# Fitting a nanobody to a YdhG-like protein

The site on this YdhG-like domain-containing protein from Alphaproteobacteria poses a problem of mixed chemistry. A tryptophan and a proline-bearing loop offer nonpolar surface, but they share the site with an aspartate and arginines. A binder has to cover the nonpolar groups while leaving the charges with either a partner or access to water.

Target sequence: MPAAFKDAAVQAVFDQYEADVRDKLLSLRDLIFDQAALIPSVGPLSESLKWGQPAYHPVANRIGTTVRLDAIPGSGGAVALYVPCSTTLISDILTRYPDVFDSQGKRALVFAPDTPIPESELRHGIAMALTYHRRNVL

Starting nanobody: EVQLVESGGGLVQTGDSLRLSCAASGSISGLSIMAWFRQAPGKQRELVARVMGETNPIYADFAKVRFTISRDTAKQTVYLQMSSLRPEDTAVYYCAVKDFDVAYWGQGTQVTVSS

The predicted pose of the binder on its target:
């Protein structure tokens, strides 16, 4: 079941995307909430806007890091899942799943408009982001 | 080091238009977010609009009919065209840039809309 929007401002941002882009971003949103629900230590998620980007992190401190979603400008409908570029998350995910994801530097996984989302691998990548501070990697 | 210089604020009457400009000095990426925020007295700073690159603007609900954000990447400049201004739009308007994990803020420009 898709998670309901609790913040009208976040819903309004999703409504501003073109339909195909919005549908793909909503799919990524569903995976984020699904993974949070499967990991008891993550607890409830905060959904907010950061610089006009839908943003997700565990409400409780020191569990995970912030995941952001957005369209990629000028790409014909590609979308991205962003993580803080100060983390090792993109490198860690690409090491675990070679040849599965496209990426942009240290900050994003990139999803082309007509390519299926690799859900199994992405669910694990999302779990890594949502538990980032619990893995003692510093 | 990135510095932001806003211009275009002032005192206007209800129904007037204003165009705000903000130029960034220093190097920012073409995929940075350039944005306008505003803060009215006694209120929290709120997003007005943002743009990544030169396309895909996102607006707050109050802004999406009356305001237009645009960006000239070559000049590293962001604009906010404000139309049909109302007294409720009175605020300090801040230019801001997020480049990777780093945020830069301008000093702000006052917009005052009289009835």
């Amino acid at each position: 079941m898709p998670a309901a929007f609790k913040d009208a401002a976040v819903q309004a941002v999703f409504d501003q995307y073109e339909a195909d882009v919005r549908d793909k971003l909503l799919s990524l949103r569903d995976l984020i909430f699904d993974q949070a629900a499967l990991i008891p230590s993550v607890g409830p998620l905060s959904e907010s806007l950061k610089w006009g980007q839908p943003a997700y992190h565990p409400v409780a401190n020191r569990i995970g890091t912030t995941v952001r979603l957005d369209a990629i400008p000028g790409s014909g409908g590609a979308v991205a899942l962003y993580v803080p570029c100060s983390t090792t998350l993109i490198s860690d995910i690409l090491t675990r799943y070679p040849d599965v994801f496209d990426s942009q530097g240290k900050r994003a996984l990139v999803f082309a408009p007509d390519t299926p989302i690799p859900e199994s691998e992405l669910r694990h990548g999302i779990a890594m982001a949502l538990t980032y501070h619990r893995r003692n990697v510093l | 080091e990135v510095q932001l210089v806003e211009s275009g604020g002032g005192l206007v009457q209800t129904g007037d238009s204003l165009r705000l400009s903000c130029a960034a000095s220093g190097s920012i990426s073409g995929l940075s977010i350039m944005a306008w925020f505003r803060q009215a007295p006694g209120k929290q700073r709120e997003l007005v609009a943002r743009v990544m690159g030169e396309t895909n603007p996102i607006y707050a609900d109050f802004a999406k009919v009356r305001f237009t954000i645009s960006r000239d990447t070559a000049k590293q400049t962001v604009y906010l065209q404000m139309s049909s201004l109302r007294p409720e739009d009175t605020a300090v308007y801040y230019c801001a840039v997020k480049d990777f994990d780093v945020a830069y803020w301008g000093q702000g420009t006052q917009v005052t809309v009289s009835s």

All structures here were computed, and every gain, loss or neutral result is an estimate rather than a measurement. Residues are numbered sequentially along each chain, not by an antibody scheme.

In the starting model, binder residues I33, A35, F37, A96, K98, A103 and W105 surrounded target W51. The binder's CDR2 reached target Q16, D70 and P73, while its CDR3 extended to C85 and R107. Each round edited the baseline, meaning the best design so far, and was compared with it.

## Round 1: I58Y+V97I+K98I

I58Y+V97I+K98I was predicted to impair binding severely. In CDR2, I58 had rested against target V13 and Q16. In CDR3, V97 had only grazed target W51, while K98 lay against it, close to target R68. The variant could not be placed reliably on the target, so its contacts were unknown and no single edit could be blamed. The starting design remained the baseline.

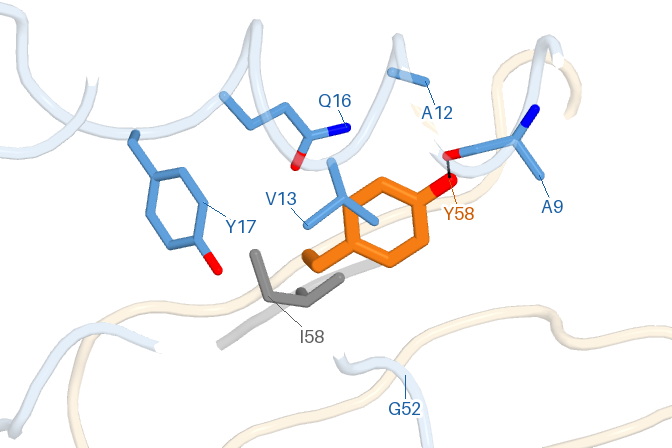
Binder edit I58Y near target V13, Q16 and Y17, with the old side chain gray, the new one orange and target residues blue. The close-ups each come from a single predicted structure, whose polar contacts are dashed; the text follows the consensus of the predictions, so the two can differ.

## Round 2: R50L

With R50L, predicted affinity fell sharply. This CDR2 arginine had formed a salt bridge with target D70 and a hydrogen bond to the backbone of target G52. A leucine side chain can do neither, which probably explains why no convincing complex emerged. The edit was dropped.

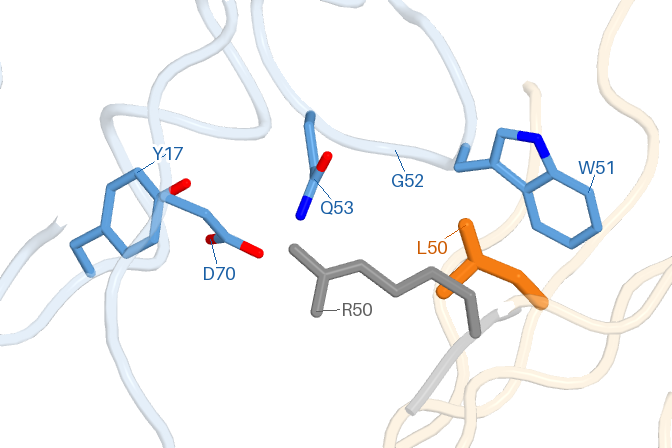
Binder edit R50L beside target G52 and D70.

## Round 3: L31V+R50K+I58L

Predicted binding was far weaker for L31V+R50K+I58L, which had no dependable pose and was discarded. L31, in CDR1, had touched target P73 and Q104, and valine has a shorter reach. Leucine changed the branching at position 58, beside target V13 and Q16. Lysine kept the charge at position 50 but lacks arginine's flat, multi-donor guanidinium group. Any of these changes could have mattered.

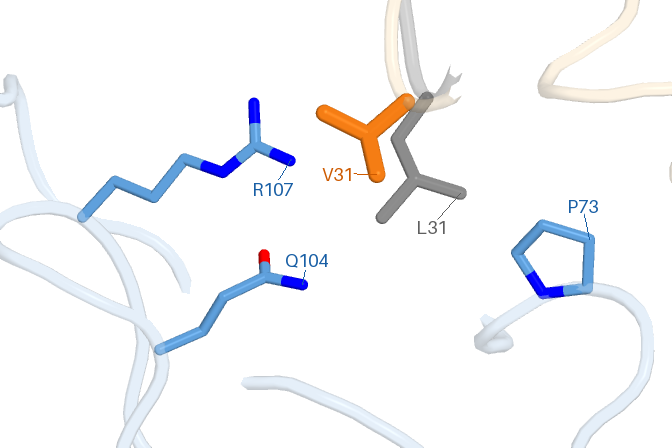
Binder edit L31V, laid onto the earlier pose, near target P73, Q104 and R107.

## Round 4: I33F

I33F was predicted to be highly damaging. The CDR1 isoleucine had fitted against target W51 and Q53, and with phenylalanine the model found no clear binding mode. Both residues are hydrophobic, so size or shape was the likelier problem. I33 stayed.

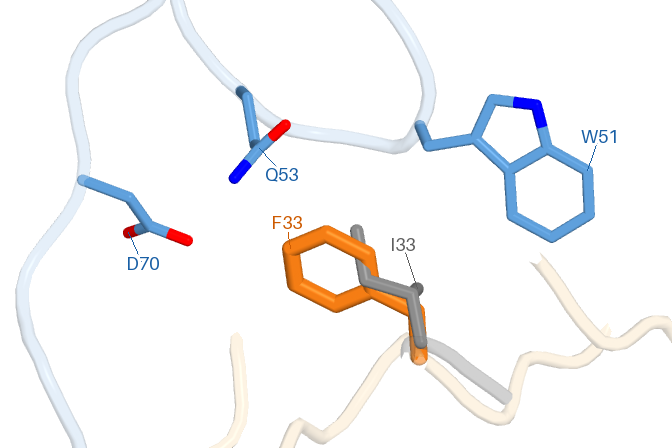
Binder edit I33F next to target W51, Q53 and D70.

## Round 5: R50E

R50E made the nanobody much less likely to bind, by the model, and left its placement uncertain. Like leucine, glutamate could not replace arginine's bonds to target G52 and D70, and it would also bring a negative charge toward D70. The baseline kept R50.

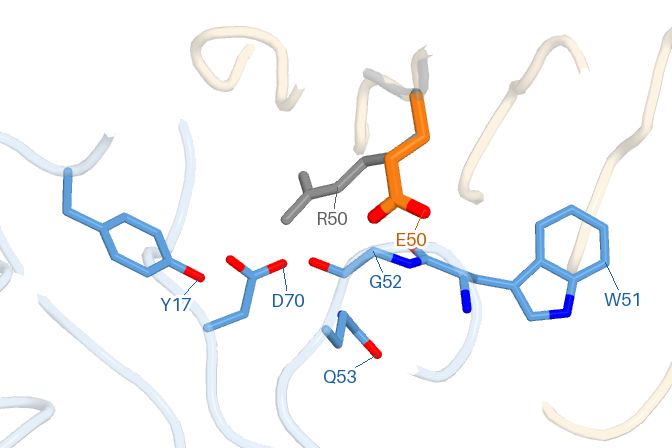
Binder edit R50E, superimposed on the earlier pose, near target G52 and D70.

## Round 6: M52V+Y59S+A103L

Predicted affinity fell steeply with M52V+Y59S+A103L. In CDR2, M52 had leaned on target P73, and Y59 had hydrogen-bonded to target Q16 through its own backbone, something serine could in principle still do. In CDR3, A103 had touched target W51. Without a trustworthy pose, this round could not separate the edits, and none was kept.

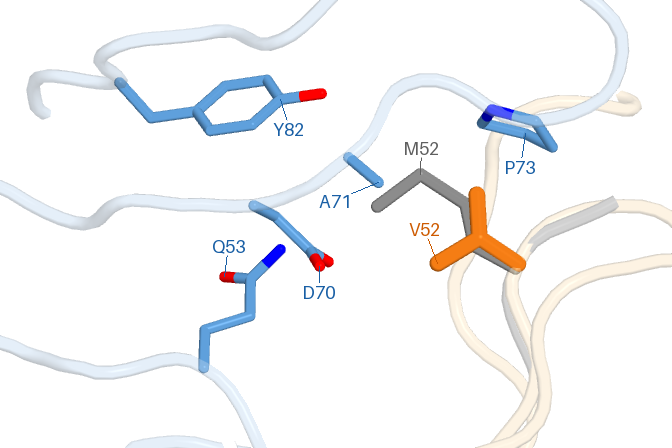
Binder edit M52V, placed on the earlier pose, near target A71, P73 and Y82.

## Round 7: G53S

G53S was predicted to impair binding. The CDR2 glycine had hardly reached target P73. Serine did settle against it, but binder L31 lost its contact with the same proline. That exchange did not clearly explain the decline, although serine may have restricted a backbone shape that glycine allowed. G53 was retained.

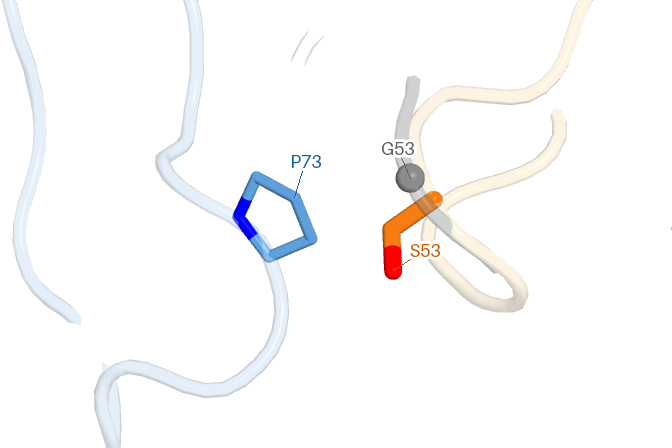
Binder edit G53S beside target P73.

## Round 8: A103L

On its own, A103L was predicted to be severely damaging, and it was rejected. Alanine's methyl group had sat against target W51, whereas the leucine variant yielded no reliable complex, suggesting little spare room there. This edit could have accounted for the result of round 6, leaving the effects of M52V and Y59S unknown.

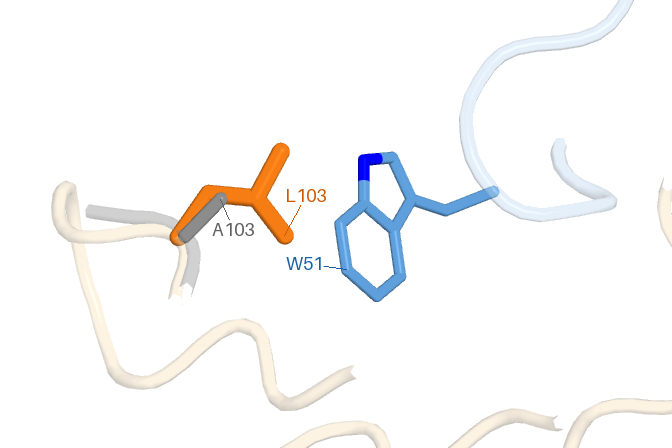
Binder edit A103L, overlaid on the earlier pose, next to target W51.

## Round 9: S32G

S32G was predicted to be advantageous. Neither serine nor glycine at this CDR1 position made a lasting contact with the target, but the surrounding interface changed. Binder S29 gained a hydrogen bond to target R107, and binder D99 formed a salt bridge with that arginine. Binder L31 left target P73 and gained contact with target Y82. Glycine's backbone freedom may have let the loop settle into a better position. S32G entered the baseline.

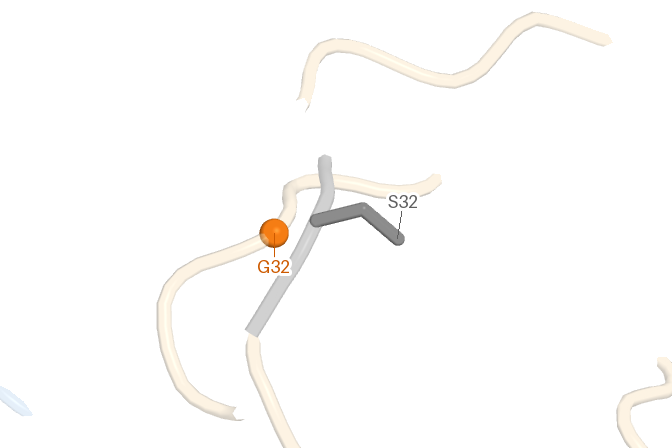
Binder edit S32G, with no target residue close enough to be drawn.

## Round 10: I33K

Predicted binding was much weaker with I33K, and no pose was well supported. Lysine would put a long, charged chain where isoleucine had met target W51 and Q53. Together with I33F, this suggested a need for a compact, branched hydrophobe. The baseline was unchanged.

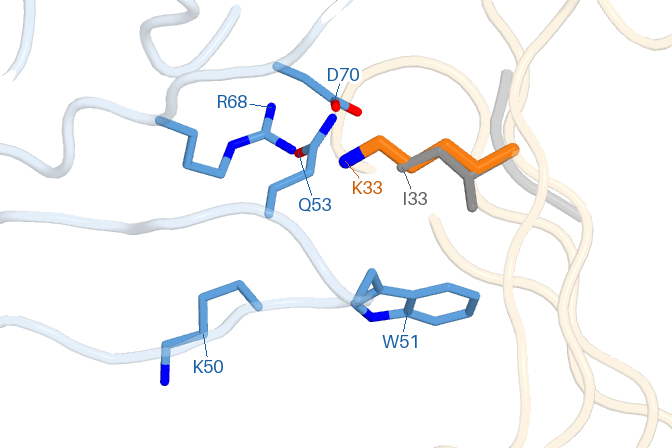
Binder edit I33K, laid onto the earlier pose, near target W51, Q53 and R68.

## Round 11: K98N

With K98N, predicted affinity rose. Lysine had lain against target W51 while holding a positive charge near target R68. Neutral asparagine kept the tryptophan contact and removed that like-charge pairing. The relief probably outweighed the loss of contact between binder D101 and target P84. K98N was carried forward with S32G.

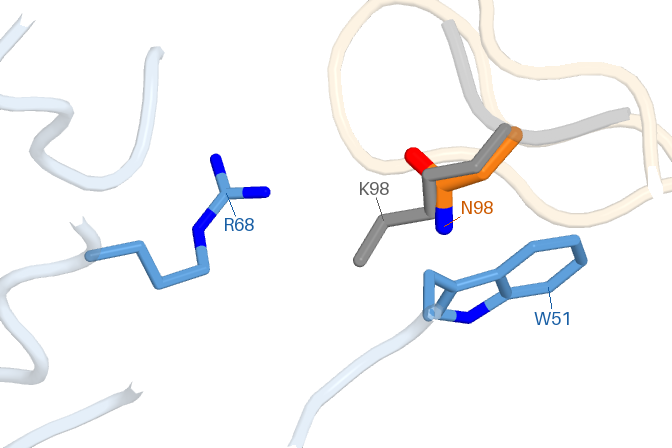
Binder edit K98N beside target W51 and R68.

## Round 12: L31F+R50L+N98P

L31F+R50L+N98P was predicted to impair binding greatly and was set aside, with no credible pose. Phenylalanine added bulk where L31 now met target Y82, Q104 and R107, and proline constrained the backbone where N98 touched target W51. R50L again removed the partner of target D70. Since it had been so costly alone in round 2, little could be inferred about the other edits.

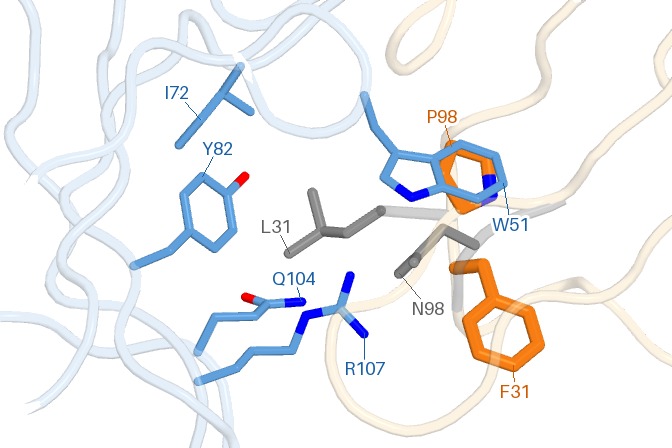
Binder edits L31F and N98P, superimposed on the earlier pose, with target W51, Y82, Q104 and R107.

## Round 13: N56L

N56L was predicted to be tolerated, with essentially no change in binding. In CDR2, asparagine had only brushed target P73, whereas leucine made firm contact with it. A nonpolar side chain suits a proline ring, but this contact brought no clear benefit, and the edit was not adopted in this round.

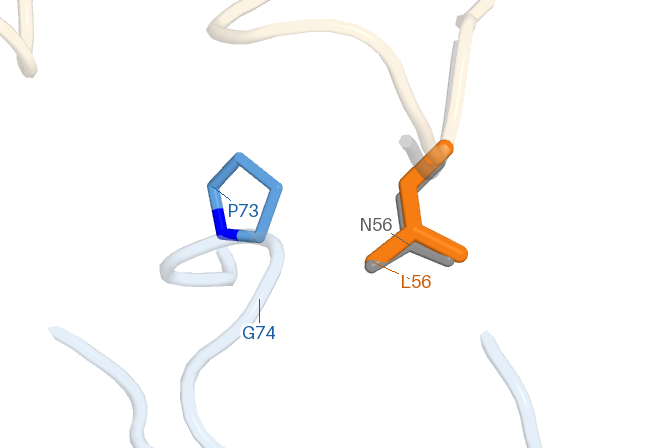
Binder edit N56L near target P73 and G74.

## Round 14: L31V+F100I+D101S

The model rated L31V+F100I+D101S far less likely to bind. L31 had packed against target Y82, Q104 and R107, but valine merely skimmed Q104 and R107. In CDR3, F100 had lain against target R107, which isoleucine scarcely reached. D101 had paired with target R68, touched target C85 and hydrogen-bonded to its backbone, while serine held no steady contact. Binder D99 also lost its salt bridge to R107.

The smaller side chains seemed to loosen this whole edge of the interface, though their separate costs were unknown. All were discarded.

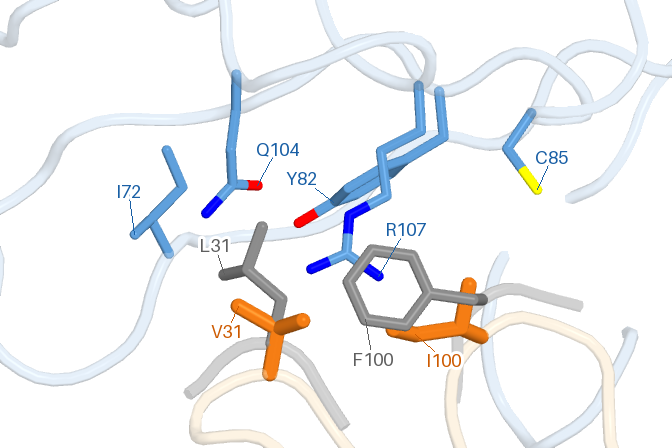
Binder edits L31V and F100I near target Y82, C85, Q104 and R107.

## Round 15: I58T+F100L+A103R

Predicted affinity dropped heavily with I58T+F100L+A103R, and the binding mode was unresolved. Threonine made position 58 smaller and more polar where isoleucine had covered target V13, Q16 and Y17. Leucine removed the aromatic ring beside target R107. Arginine, like leucine before it, may have crowded position 103 against target W51. The causes could not be separated, and the baseline stood.

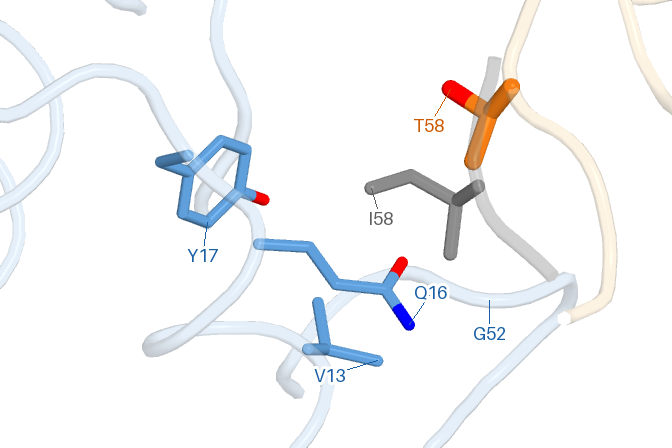
Binder edit I58T, placed on the earlier pose, near target V13, Q16 and Y17.

## Round 16: M52I+N56L+P57K

M52I+N56L+P57K was predicted to improve binding. Among these CDR2 edits, I52 preserved methionine's contact with target P73, and L56 packed against both A71 and P73, where asparagine had barely reached the proline. K57, like the proline it replaced, only grazed target Q16. Binder R50 also regained its hydrogen bond to the backbone of target G52, which had lapsed in the baseline.

The loop may have seated more snugly, but N56L alone had been neutral and the other edits were not tried singly, so the credit belonged to the combination. It became the baseline.

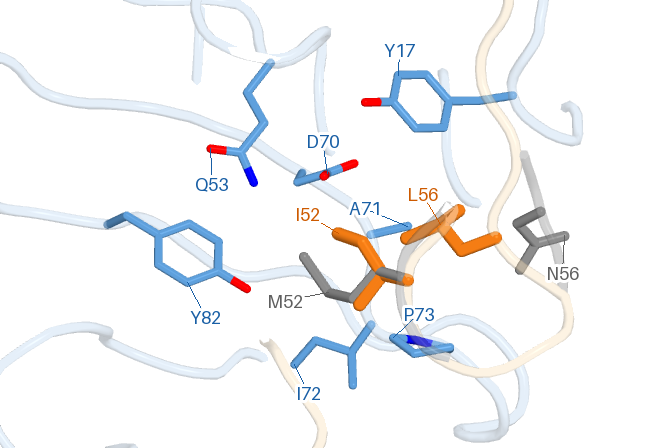
Binder edits M52I and N56L near target D70, A71 and P73.

## The final design

The best design carried S32G+M52I+N56L+P57K+K98N. Its interface was modelled with confidence, and its predicted binding was far stronger than that of the starting nanobody.

Final sequence: EVQLVESGGGLVQTGDSLRLSCAASGSISGLGIMAWFRQAPGKQRELVARVIGETLKIYADFAKVRFTISRDTAKQTVYLQMSSLRPEDTAVYYCAVNDFDVAYWGQGTQVTVSS

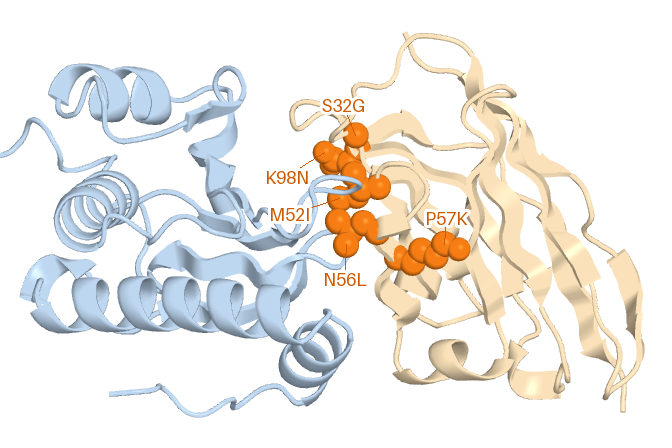
The final complex, with the target pale blue, the binder pale orange and side chains that differ from the start shown as orange spheres.

## What this target wants from a binder

The predictions favored a close-fitting enclosure for target W51, built from binder I33, A35, F37, A96, N98, A103 and W105. Position 33 suited a compact, branched hydrophobe, and position 103 a very small side chain. At position 98, neutral asparagine was preferred to lysine near target R68.

Around that core, the models favored complementary charges: binder R50 for target D70 and the G52 backbone, D101 for target R68, and D99 for target R107. Binder S29, L31 and F100 also engaged R107, an arrangement apparently helped by glycine at position 32. Aliphatic side chains at binder positions 52 and 56 covered target P73, and I58 covered V13, Q16 and Y17, although the evidence at positions 52 and 58 came only from combined edits.

The changes to avoid, by these predictions, were adding bulk at positions 33 or 103, replacing R50, giving up glycine at position 53, and shrinking positions 31, 100 and 101 together.